The target is FlgN from Planctomycetales, a protein of the flagellar export chaperone family; the sequence may cover just one domain. The binding site lies along its helices and mixes greasy patches with charged side chains. The binding calls here, like the structures behind them, are computed rather than measured.

Target sequence: METEVLASLIEKKFEVLSLLRQLARAQVNIVHDGDTTRLMKLLATKQNLLNQLKQLEQQLDPFRDQDPDSRRWRSQECREQARDMATRCESLLSEIMLIEKQCEGELILRRDTAATRLQGIHSVTQATDAYLSDGPVHSQLDLSSDR

The starting design is a 93-residue minibinder: MSEEKEEIKKVIKELASGFDPETGEKIIKVFLELVEENPEFSKALLEIIKEGEKLGPESIMFLILLEFQEFINDLLIKYVSKEFEEEEEEEEE

Here is the predicted structure of the unmutated complex.
Amino acid sequence: METEVLASLIEKKFEVLSLLRQLARAQVNIVHDGDTTRLMKLLATKQNLLNQLKQLEQQLDPFRDQDPDSRRWRSQECREQARDMATRCESLLSEIMLIEKQCEGELILRRDTAATRLQGIHSVTQATDAYLSDGPVHSQLDLSSDR
Amino acid sequence: MSEEKEEIKKVIKELASGFDPETGEKIIKVFLELVEENPEFSKALLEIIKEGEKLGPESIMFLILLEFQEFINDLLIKYVSKEFEEEEEEEEE
Repeated sequence: METEVLASLIEKKFEVLSLLRQLARAQVNIVHDGDTTRLMKLLATKQNLLNQLKQLEQQLDPFRDQDPDSRRWRSQECREQARDMATRCESLLSEIMLIEKQCEGELILRRDTAATRLQGIHSVTQATDAYLSDGPVHSQLDLSSDR
Repeated sequence: MSEEKEEIKKVIKELASGFDPETGEKIIKVFLELVEENPEFSKALLEIIKEGEKLGPESIMFLILLEFQEFINDLLIKYVSKEFEEEEEEEEE
């Protein structure tokens, strides 16, 4: 009975993580397409799944304080299935985090590219002035309309 | 006190107005819940809103999306971090 609750919680956690993986995979394509409307909608869906995950983790916490050997599984097969499912949850999380890191990197690059274009004009000018501070003023006066 | 919250609400509602009504309602609800429960998220949003006025609405959207994704990832790590009880039992024996 307690072990059935634990196994059920682990299974529900796996289902939520499987949905998060699906969303992470869809997010790669959405970010690539530059579809900010779909991205916002997808992130709102992720937040709802994280709320479910938070509740599942809160219900799992009492089991984490137990001695695993004190649990009374219906069978060794049931215990192994629950452990296998928990291991699969860890693998899903690792995969999700890898995909999320890729998406975050692409979004950061787009942000930095836009900001760099605006600030980069000023920063390059300042760096050039410092670098060319030895530079003579003469080099700028002969370009009046040659061709 | 409520000035910061009202500024965030205004921006969230503007952001949501770019979506169909059903999606817009979900976005407003999600963001307001996160802001109420997480002061660090509300501070980050306020900074984005203030800096974003210089950059324009598409840039504000990307900054909010990036912060939202980063915060979601932080929550995911926080909620799903594994405990290392297994590690204690398997190796030191």

At the outset, the binder's second helix and the loop before it lie around target Met40, Ala44 and Gln47. Its fourth helix runs from target Arg111 past Leu43, Leu50 and Met97 to Arg64. Each step makes replacements in the binder and is compared with the best design so far.

Step 1. Would you expect isoleucine 60 to leucine, with glutamate 93 to valine, to loosen the binder's hold?

Result: No, the predicted hold tightens, and both replacements are kept. Neither position, in the fourth helix and at the chain's end respectively, touches the target steadily before or after. Binder Glu83 no longer sits near the like-charged target Asp61, but the contacts give no clear explanation.

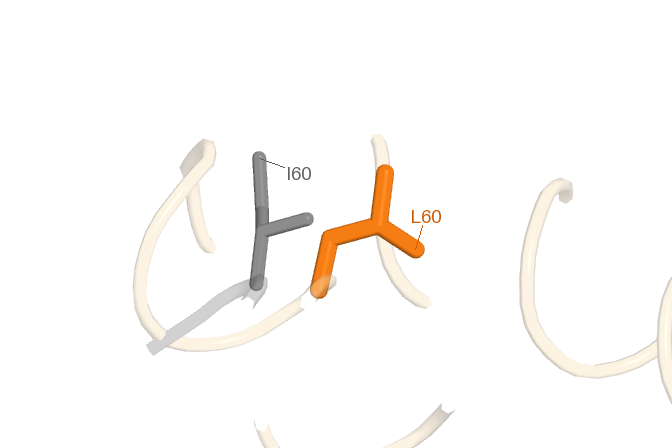
Isoleucine 60 to leucine, with no target residue close enough to draw; close-ups show old side chains in gray, new ones in orange and target residues in blue. Throughout, dashed lines are the polar contacts of just the one model drawn; the text counts only contacts that most of the models share.

Step 2. Is serine 81 to glutamate a gain-of-affinity replacement?

Result: Yes, predicted affinity improves, and Glu81 is carried forward. The serine, in the fourth helix, has no steady partner. Glutamate rests against target Met97 and forms a salt bridge with Lys101 as the binder shifts position. Its length and negative charge probably suit a greasy patch bordered by lysine.

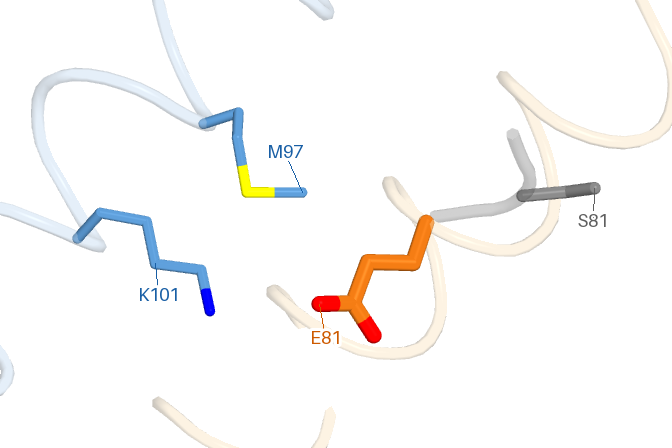
Serine 81 to glutamate beside target Met97 and Lys101, with the old binder laid onto the new pose.

Step 3. Does binding rise after glutamate 81 to serine and valine 93 to glutamate?

Result: No, predicted binding falls sharply. Undoing these earlier replacements shifts the binder and removes position 81's contacts with target Met97 and Lys101. In the best design so far, binder Val93 now nestles against target Trp73, Ala82 and Arg83, with a backbone hydrogen bond to Arg79; glutamate keeps none of this. Either loss could contribute.

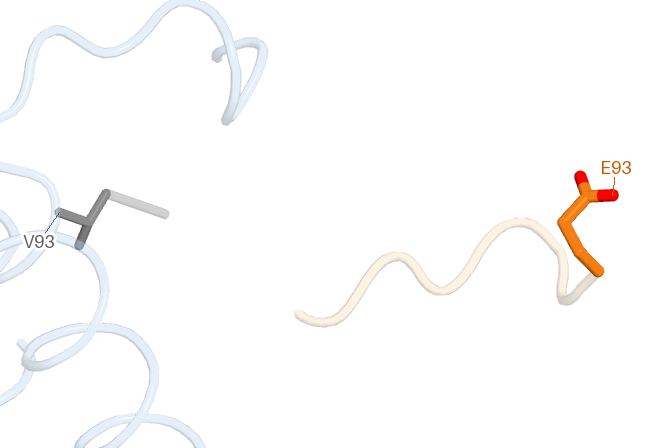
Valine 93 to glutamate, with the old binder laid onto the new pose and no target residue close enough to draw.

Step 4. What's the binding verdict on tyrosine 79 to asparagine with valine 80 to isoleucine?

Result: Unfavorable, with much weaker predicted binding. Binder Tyr79, in the fourth helix, covers target Leu53, Glu57 and Leu93 and hydrogen-bonds to Glu57. The short asparagine only grazes Leu53. Ile80 keeps valine's contacts with target Leu93 and Met97 and adds Ile96. The lost ring is the likelier cause, though this pair cannot prove it.

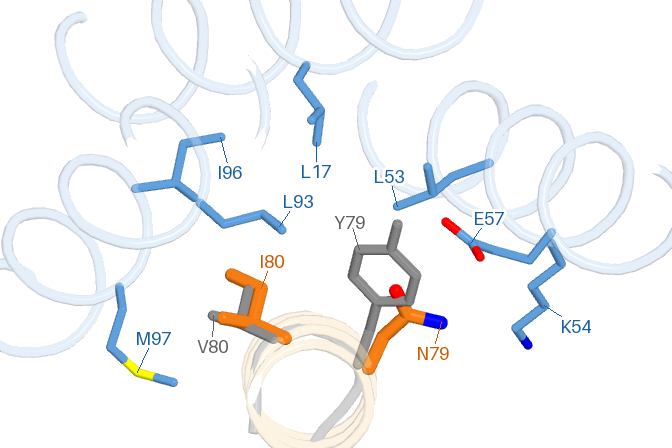
Tyrosine 79 to asparagine and valine 80 to isoleucine near target Leu53, Glu57, Leu93, Ile96 and Met97.

Step 5. How does glutamate 81 to valine affect complex formation?

Result: Complex formation is predicted to be strongly disfavored. Valine holds neither target Met97 nor Lys101, and the binder shifts. This lone replacement isolates position 81 and suggests that a greasy side chain cannot stand in for glutamate's reach and charge.

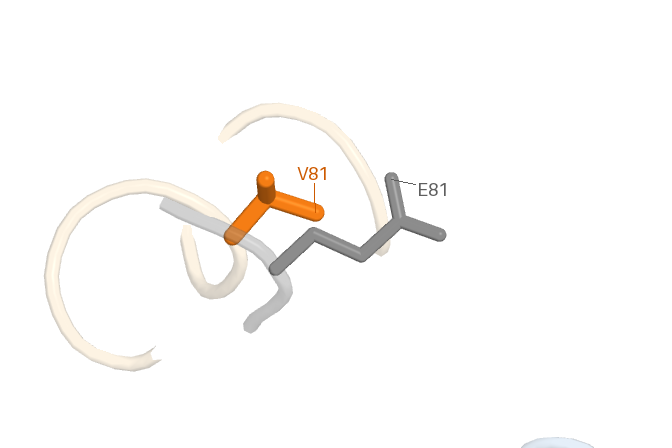
Glutamate 81 to valine, with the old binder laid onto the new pose and no target residue close enough to draw.

Step 6. What is the expected outcome of isoleucine 27 to phenylalanine with tyrosine 79 to aspartate?

Result: Binding is likely impaired. Position 27, in the second helix, touches target Met40 with either side chain, though nearby contacts rearrange. Asp79 loses all the tyrosine's contacts and brings a negative charge to the neighborhood of target Glu57. That plausibly hurts, but the two effects are not separated.

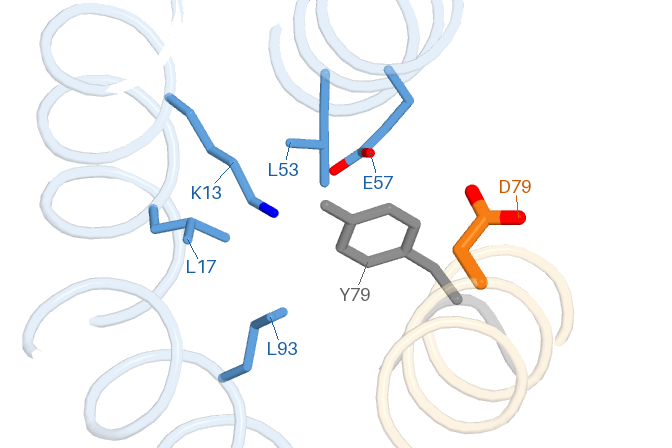
Tyrosine 79 to aspartate near target Lys13, Leu53, Glu57 and Leu93.

Step 7. Would you expect glutamate 83 to lysine to loosen the hold?

Result: No, the predicted hold is about the same, and Glu83 stays. This fourth-helix glutamate pairs with target Lys13 but lies near Glu57. Lysine pairs with Glu57 but lies near Lys13 and Arg64. Both touch target Leu93. Among such mixed charges, attraction and repulsion probably trade off.

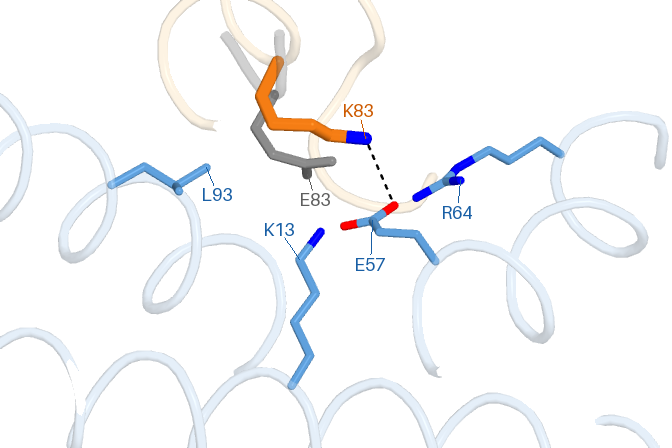
Glutamate 83 to lysine among target Lys13, Glu57, Arg64 and Leu93.

Step 8. Is serine 59 to tryptophan a gain-of-affinity replacement?

Result: No, predicted affinity is essentially unchanged, so serine remains. Tryptophan reaches from the fourth helix to target Arg111 and Ala114, where serine has no steady contact, while binder Ile77 leaves target Lys101. More contact does not automatically make a better design.

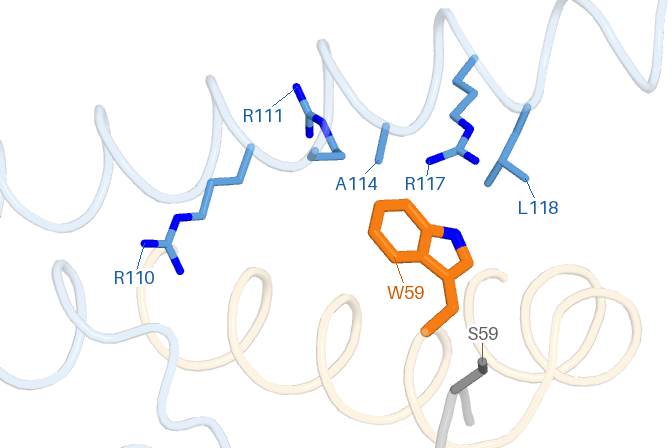
Serine 59 to tryptophan near target Arg110, Arg111 and Ala114.

Step 9. Does binding rise after tyrosine 79 to leucine?

Result: No, predicted binding falls. Leucine keeps target Leu53 but gives up Leu93 and Glu57, including the hydrogen bond. New polar contacts elsewhere do not make up the difference. This position seems to need a ring's breadth as well as a hydrophobic surface.

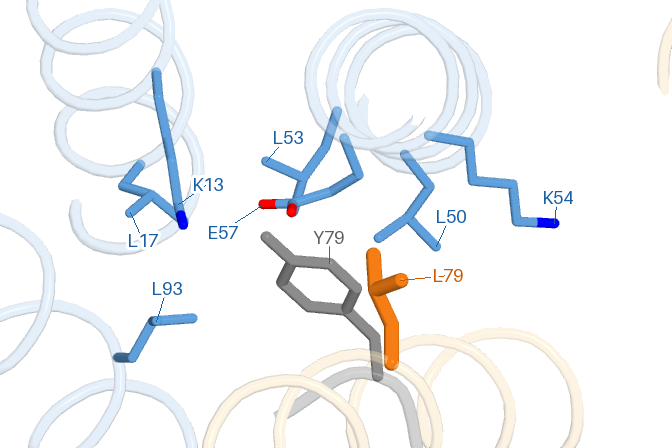
Tyrosine 79 to leucine near target Leu50, Leu53, Glu57 and Leu93.

Step 10. What's the binding verdict on glutamate 70 to threonine?

Result: Indifferent, with no real predicted change, and Glu70 stays. In the fourth helix, a salt bridge to target Arg111 becomes simple packing, while binder Asn73 gains a hydrogen bond to target Glu100. The bridge appears dispensable, or its loss is offset.

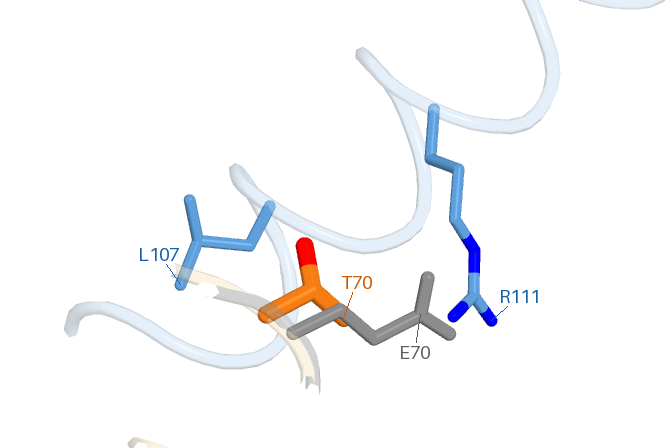
Glutamate 70 to threonine beside target Leu107 and Arg111.

Step 11. How does lysine 54 to glutamine, with phenylalanine 62 to glutamine, affect complex formation?

Result: It is predicted to be largely unaffected, and neither is kept. Binder position 54, in the third helix, has no steady target contact either way. Phe62, in the fourth, only brushes target Thr36 and Arg110, so glutamine probably has little to lose by missing them.

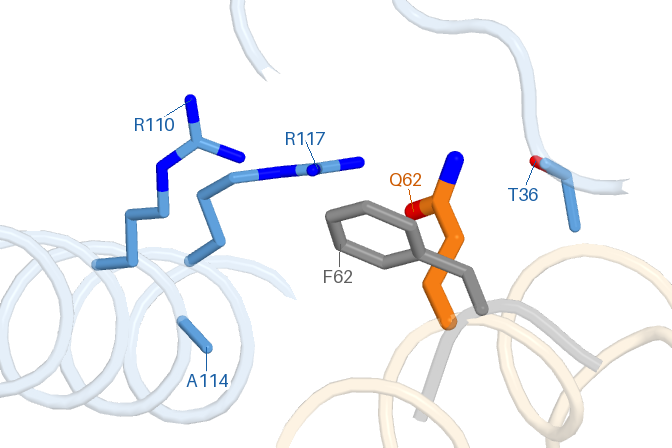
Phenylalanine 62 to glutamine near target Thr36, Arg110 and Ala114.

Step 12. What is the expected outcome of glutamine 69 to isoleucine with tyrosine 79 to phenylalanine?

Result: Binding is likely comparable, and neither is adopted. Ile69, midway along the fourth helix, keeps glutamine's contacts with target Leu43 and Leu107 and adds Leu39. Phe79 retains target Leu53 and Glu57 but loses Leu93 and the hydrogen bond. The ring may matter more than the hydroxyl, unless Ile69 masks a cost.

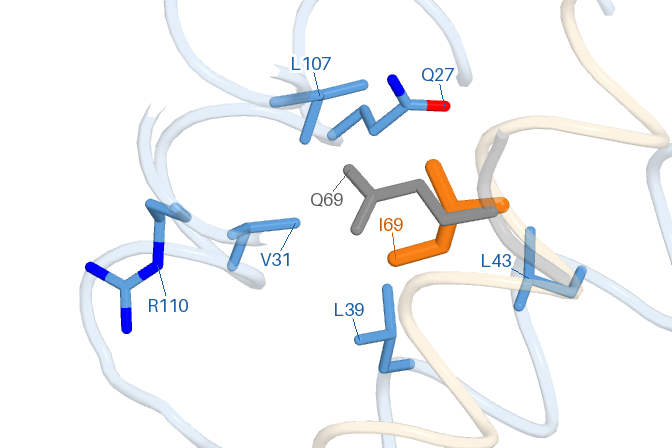
Glutamine 69 to isoleucine among target Gln27, Leu39, Leu43 and Leu107.

Step 13. Would you expect phenylalanine 62 to tyrosine to loosen the hold?

Result: No, the predicted hold barely changes, and Phe62 stays. Where phenylalanine makes only glancing contact, tyrosine lies against target Leu107, Arg110 and Arg111. The binder shifts, however, and its Leu15 and Phe31 leave target Met40, so gains and losses may cancel.

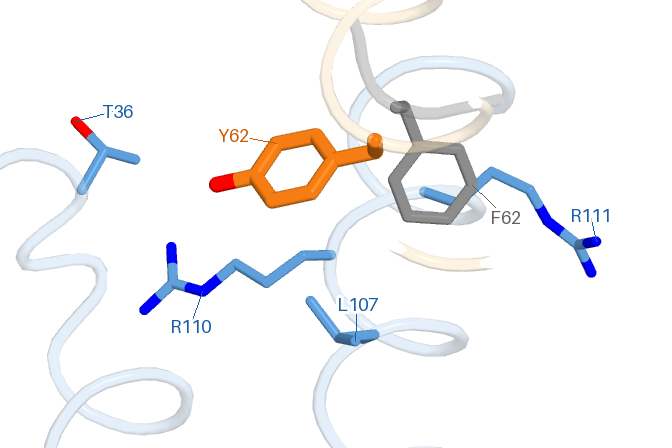
Phenylalanine 62 to tyrosine near target Thr36, Leu107, Arg110 and Arg111, with the old binder laid onto the new pose.

Step 14. Is leucine 63 to isoleucine a gain-of-affinity replacement?

Result: No, predicted affinity drops steeply. Isoleucine keeps leucine's contact with target Leu118 and adds Ala114, so the contacts do not explain the drop. Branching next to the backbone may suit the fourth helix less well, but that is conjecture.

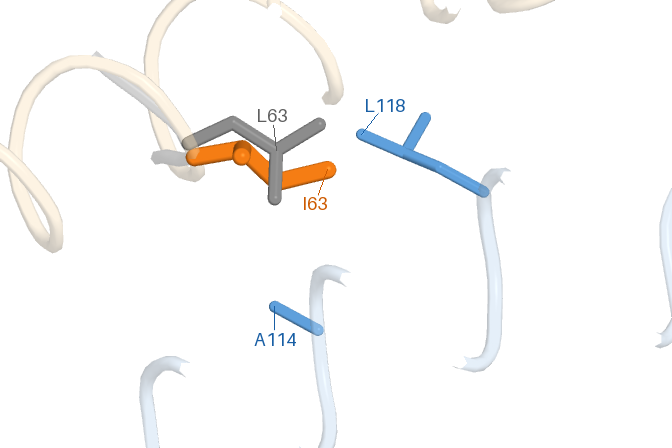
Leucine 63 to isoleucine beside target Ala114 and Leu118.

Step 15. Does binding rise after leucine 34 to alanine and glutamate 81 to arginine?

Result: No, predicted binding falls a long way. Alanine, in the second helix, scarcely reaches target Gln47, which leucine rests against. Arg81 loses target Met97 and Lys101, and the binder shifts. A positive side chain cannot pair with lysine, which fits step 5, though Ala34 may share responsibility.

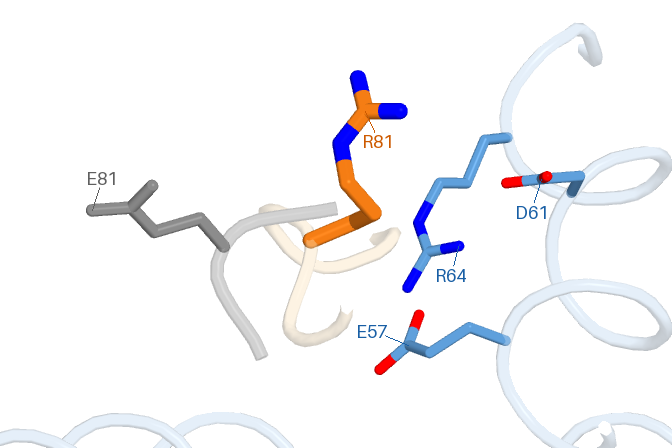
Glutamate 81 to arginine with target Glu57, Asp61 and Arg64, the old binder laid onto the new pose.

Step 16. What's the binding verdict on glutamine 69 to tyrosine?

Result: Indifferent, with similar predicted binding, so Gln69 remains. Tyrosine touches the same target Leu43 and Leu107. Together with step 12, this suggests a spot that accepts varied shapes and polarities.

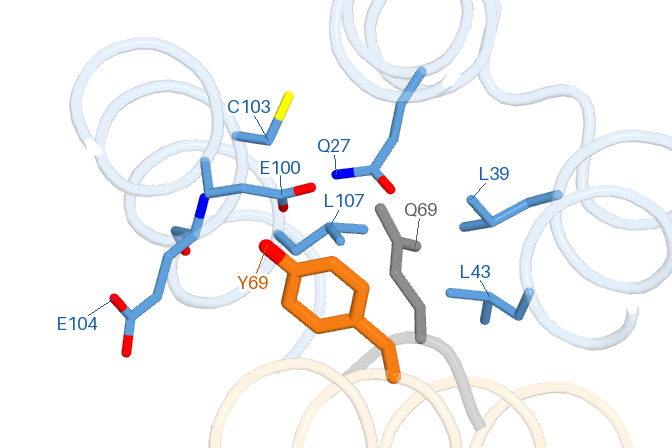
Glutamine 69 to tyrosine near target Gln27, Leu43, Glu104 and Leu107.

Step 17. How does phenylalanine 19 to glycine affect complex formation?

Result: Complex formation is predicted to be heavily disfavored. From the loop after the first helix, Phe19 spreads over target Thr37, Met40 and Lys41. Glycine loses them all. The change probably uncovers a hydrophobic patch and may also make the loop floppier.

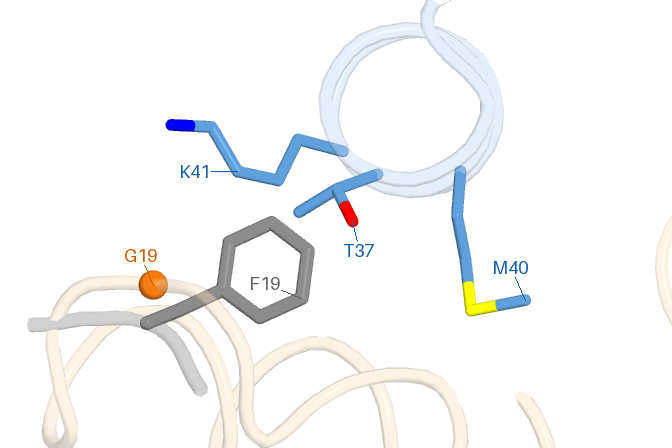
Phenylalanine 19 to glycine beside target Thr37, Met40 and Lys41.

Step 18. What is the expected outcome of leucine 75 to glutamine?

Result: Binding is likely improved, and Gln75 is kept. The fourth-helix leucine only skims target Gln47 and Leu50. Glutamine hydrogen-bonds to Gln47 and lies against Leu50, so its amide tip and carbon stem seem to suit this partly polar spot. Binder Glu92 also gains a salt bridge to target Arg64, while some contacts elsewhere lapse.

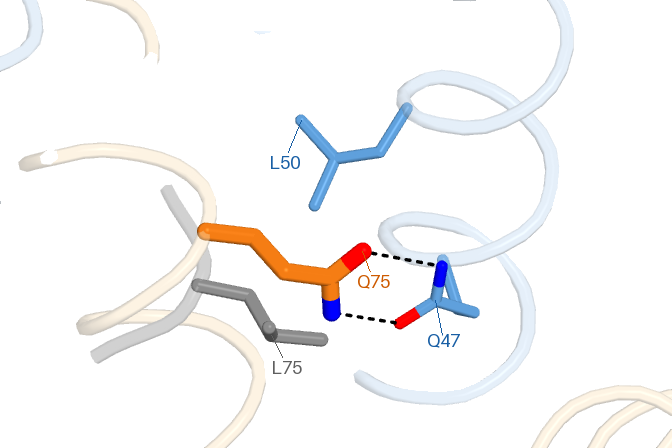
Leucine 75 to glutamine beside target Gln47 and Leu50.

The overall best design carries Leu60, Gln75, Glu81 and Val93. It is predicted to bind far better than the start, with a confidently modelled interface.

Final sequence: MSEEKEEIKKVIKELASGFDPETGEKIIKVFLELVEENPEFSKALLEIIKEGEKLGPESLMFLILLEFQEFINDQLIKYVEKEFEEEEEEEEV

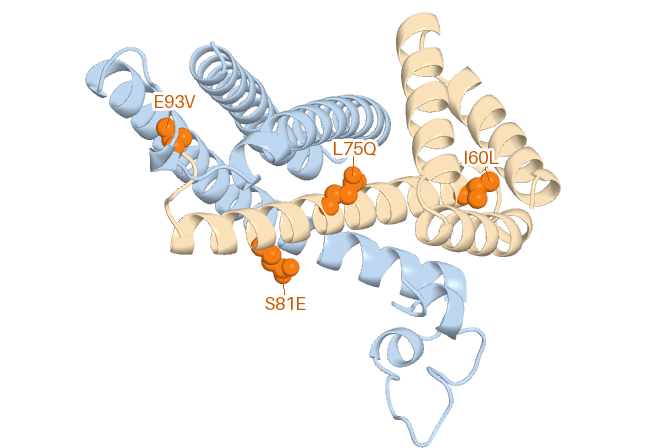
The final complex, with the target pale blue, the binder pale orange and side chains that differ from the start as orange spheres.

The predictions favor a long hydrophobic interface with well-placed polar partners. Binder Phe19, Ile27, Phe31, Leu65 and Phe68 gather around target Met40, while Leu76 and Val80 cover target Met97; of these, only Phe19 is tested alone. Position 79 wants an aromatic ring over target Leu53 and Glu57, and position 75 favors glutamine beside target Gln47. Position 81 favors glutamate, although its bridge to target Lys101 is not among the final model's contacts, leaving the reason tentative. Val93 fits against target Trp73, but its benefit is never isolated.

Binder positions 59, 62, 69, 70 and 83 tolerate the changes tried without predicted gain. The predictions argue against stripping the ring from 19 or 79, replacing the glutamate at 81, and swapping Leu63 for isoleucine, however conservative that looks.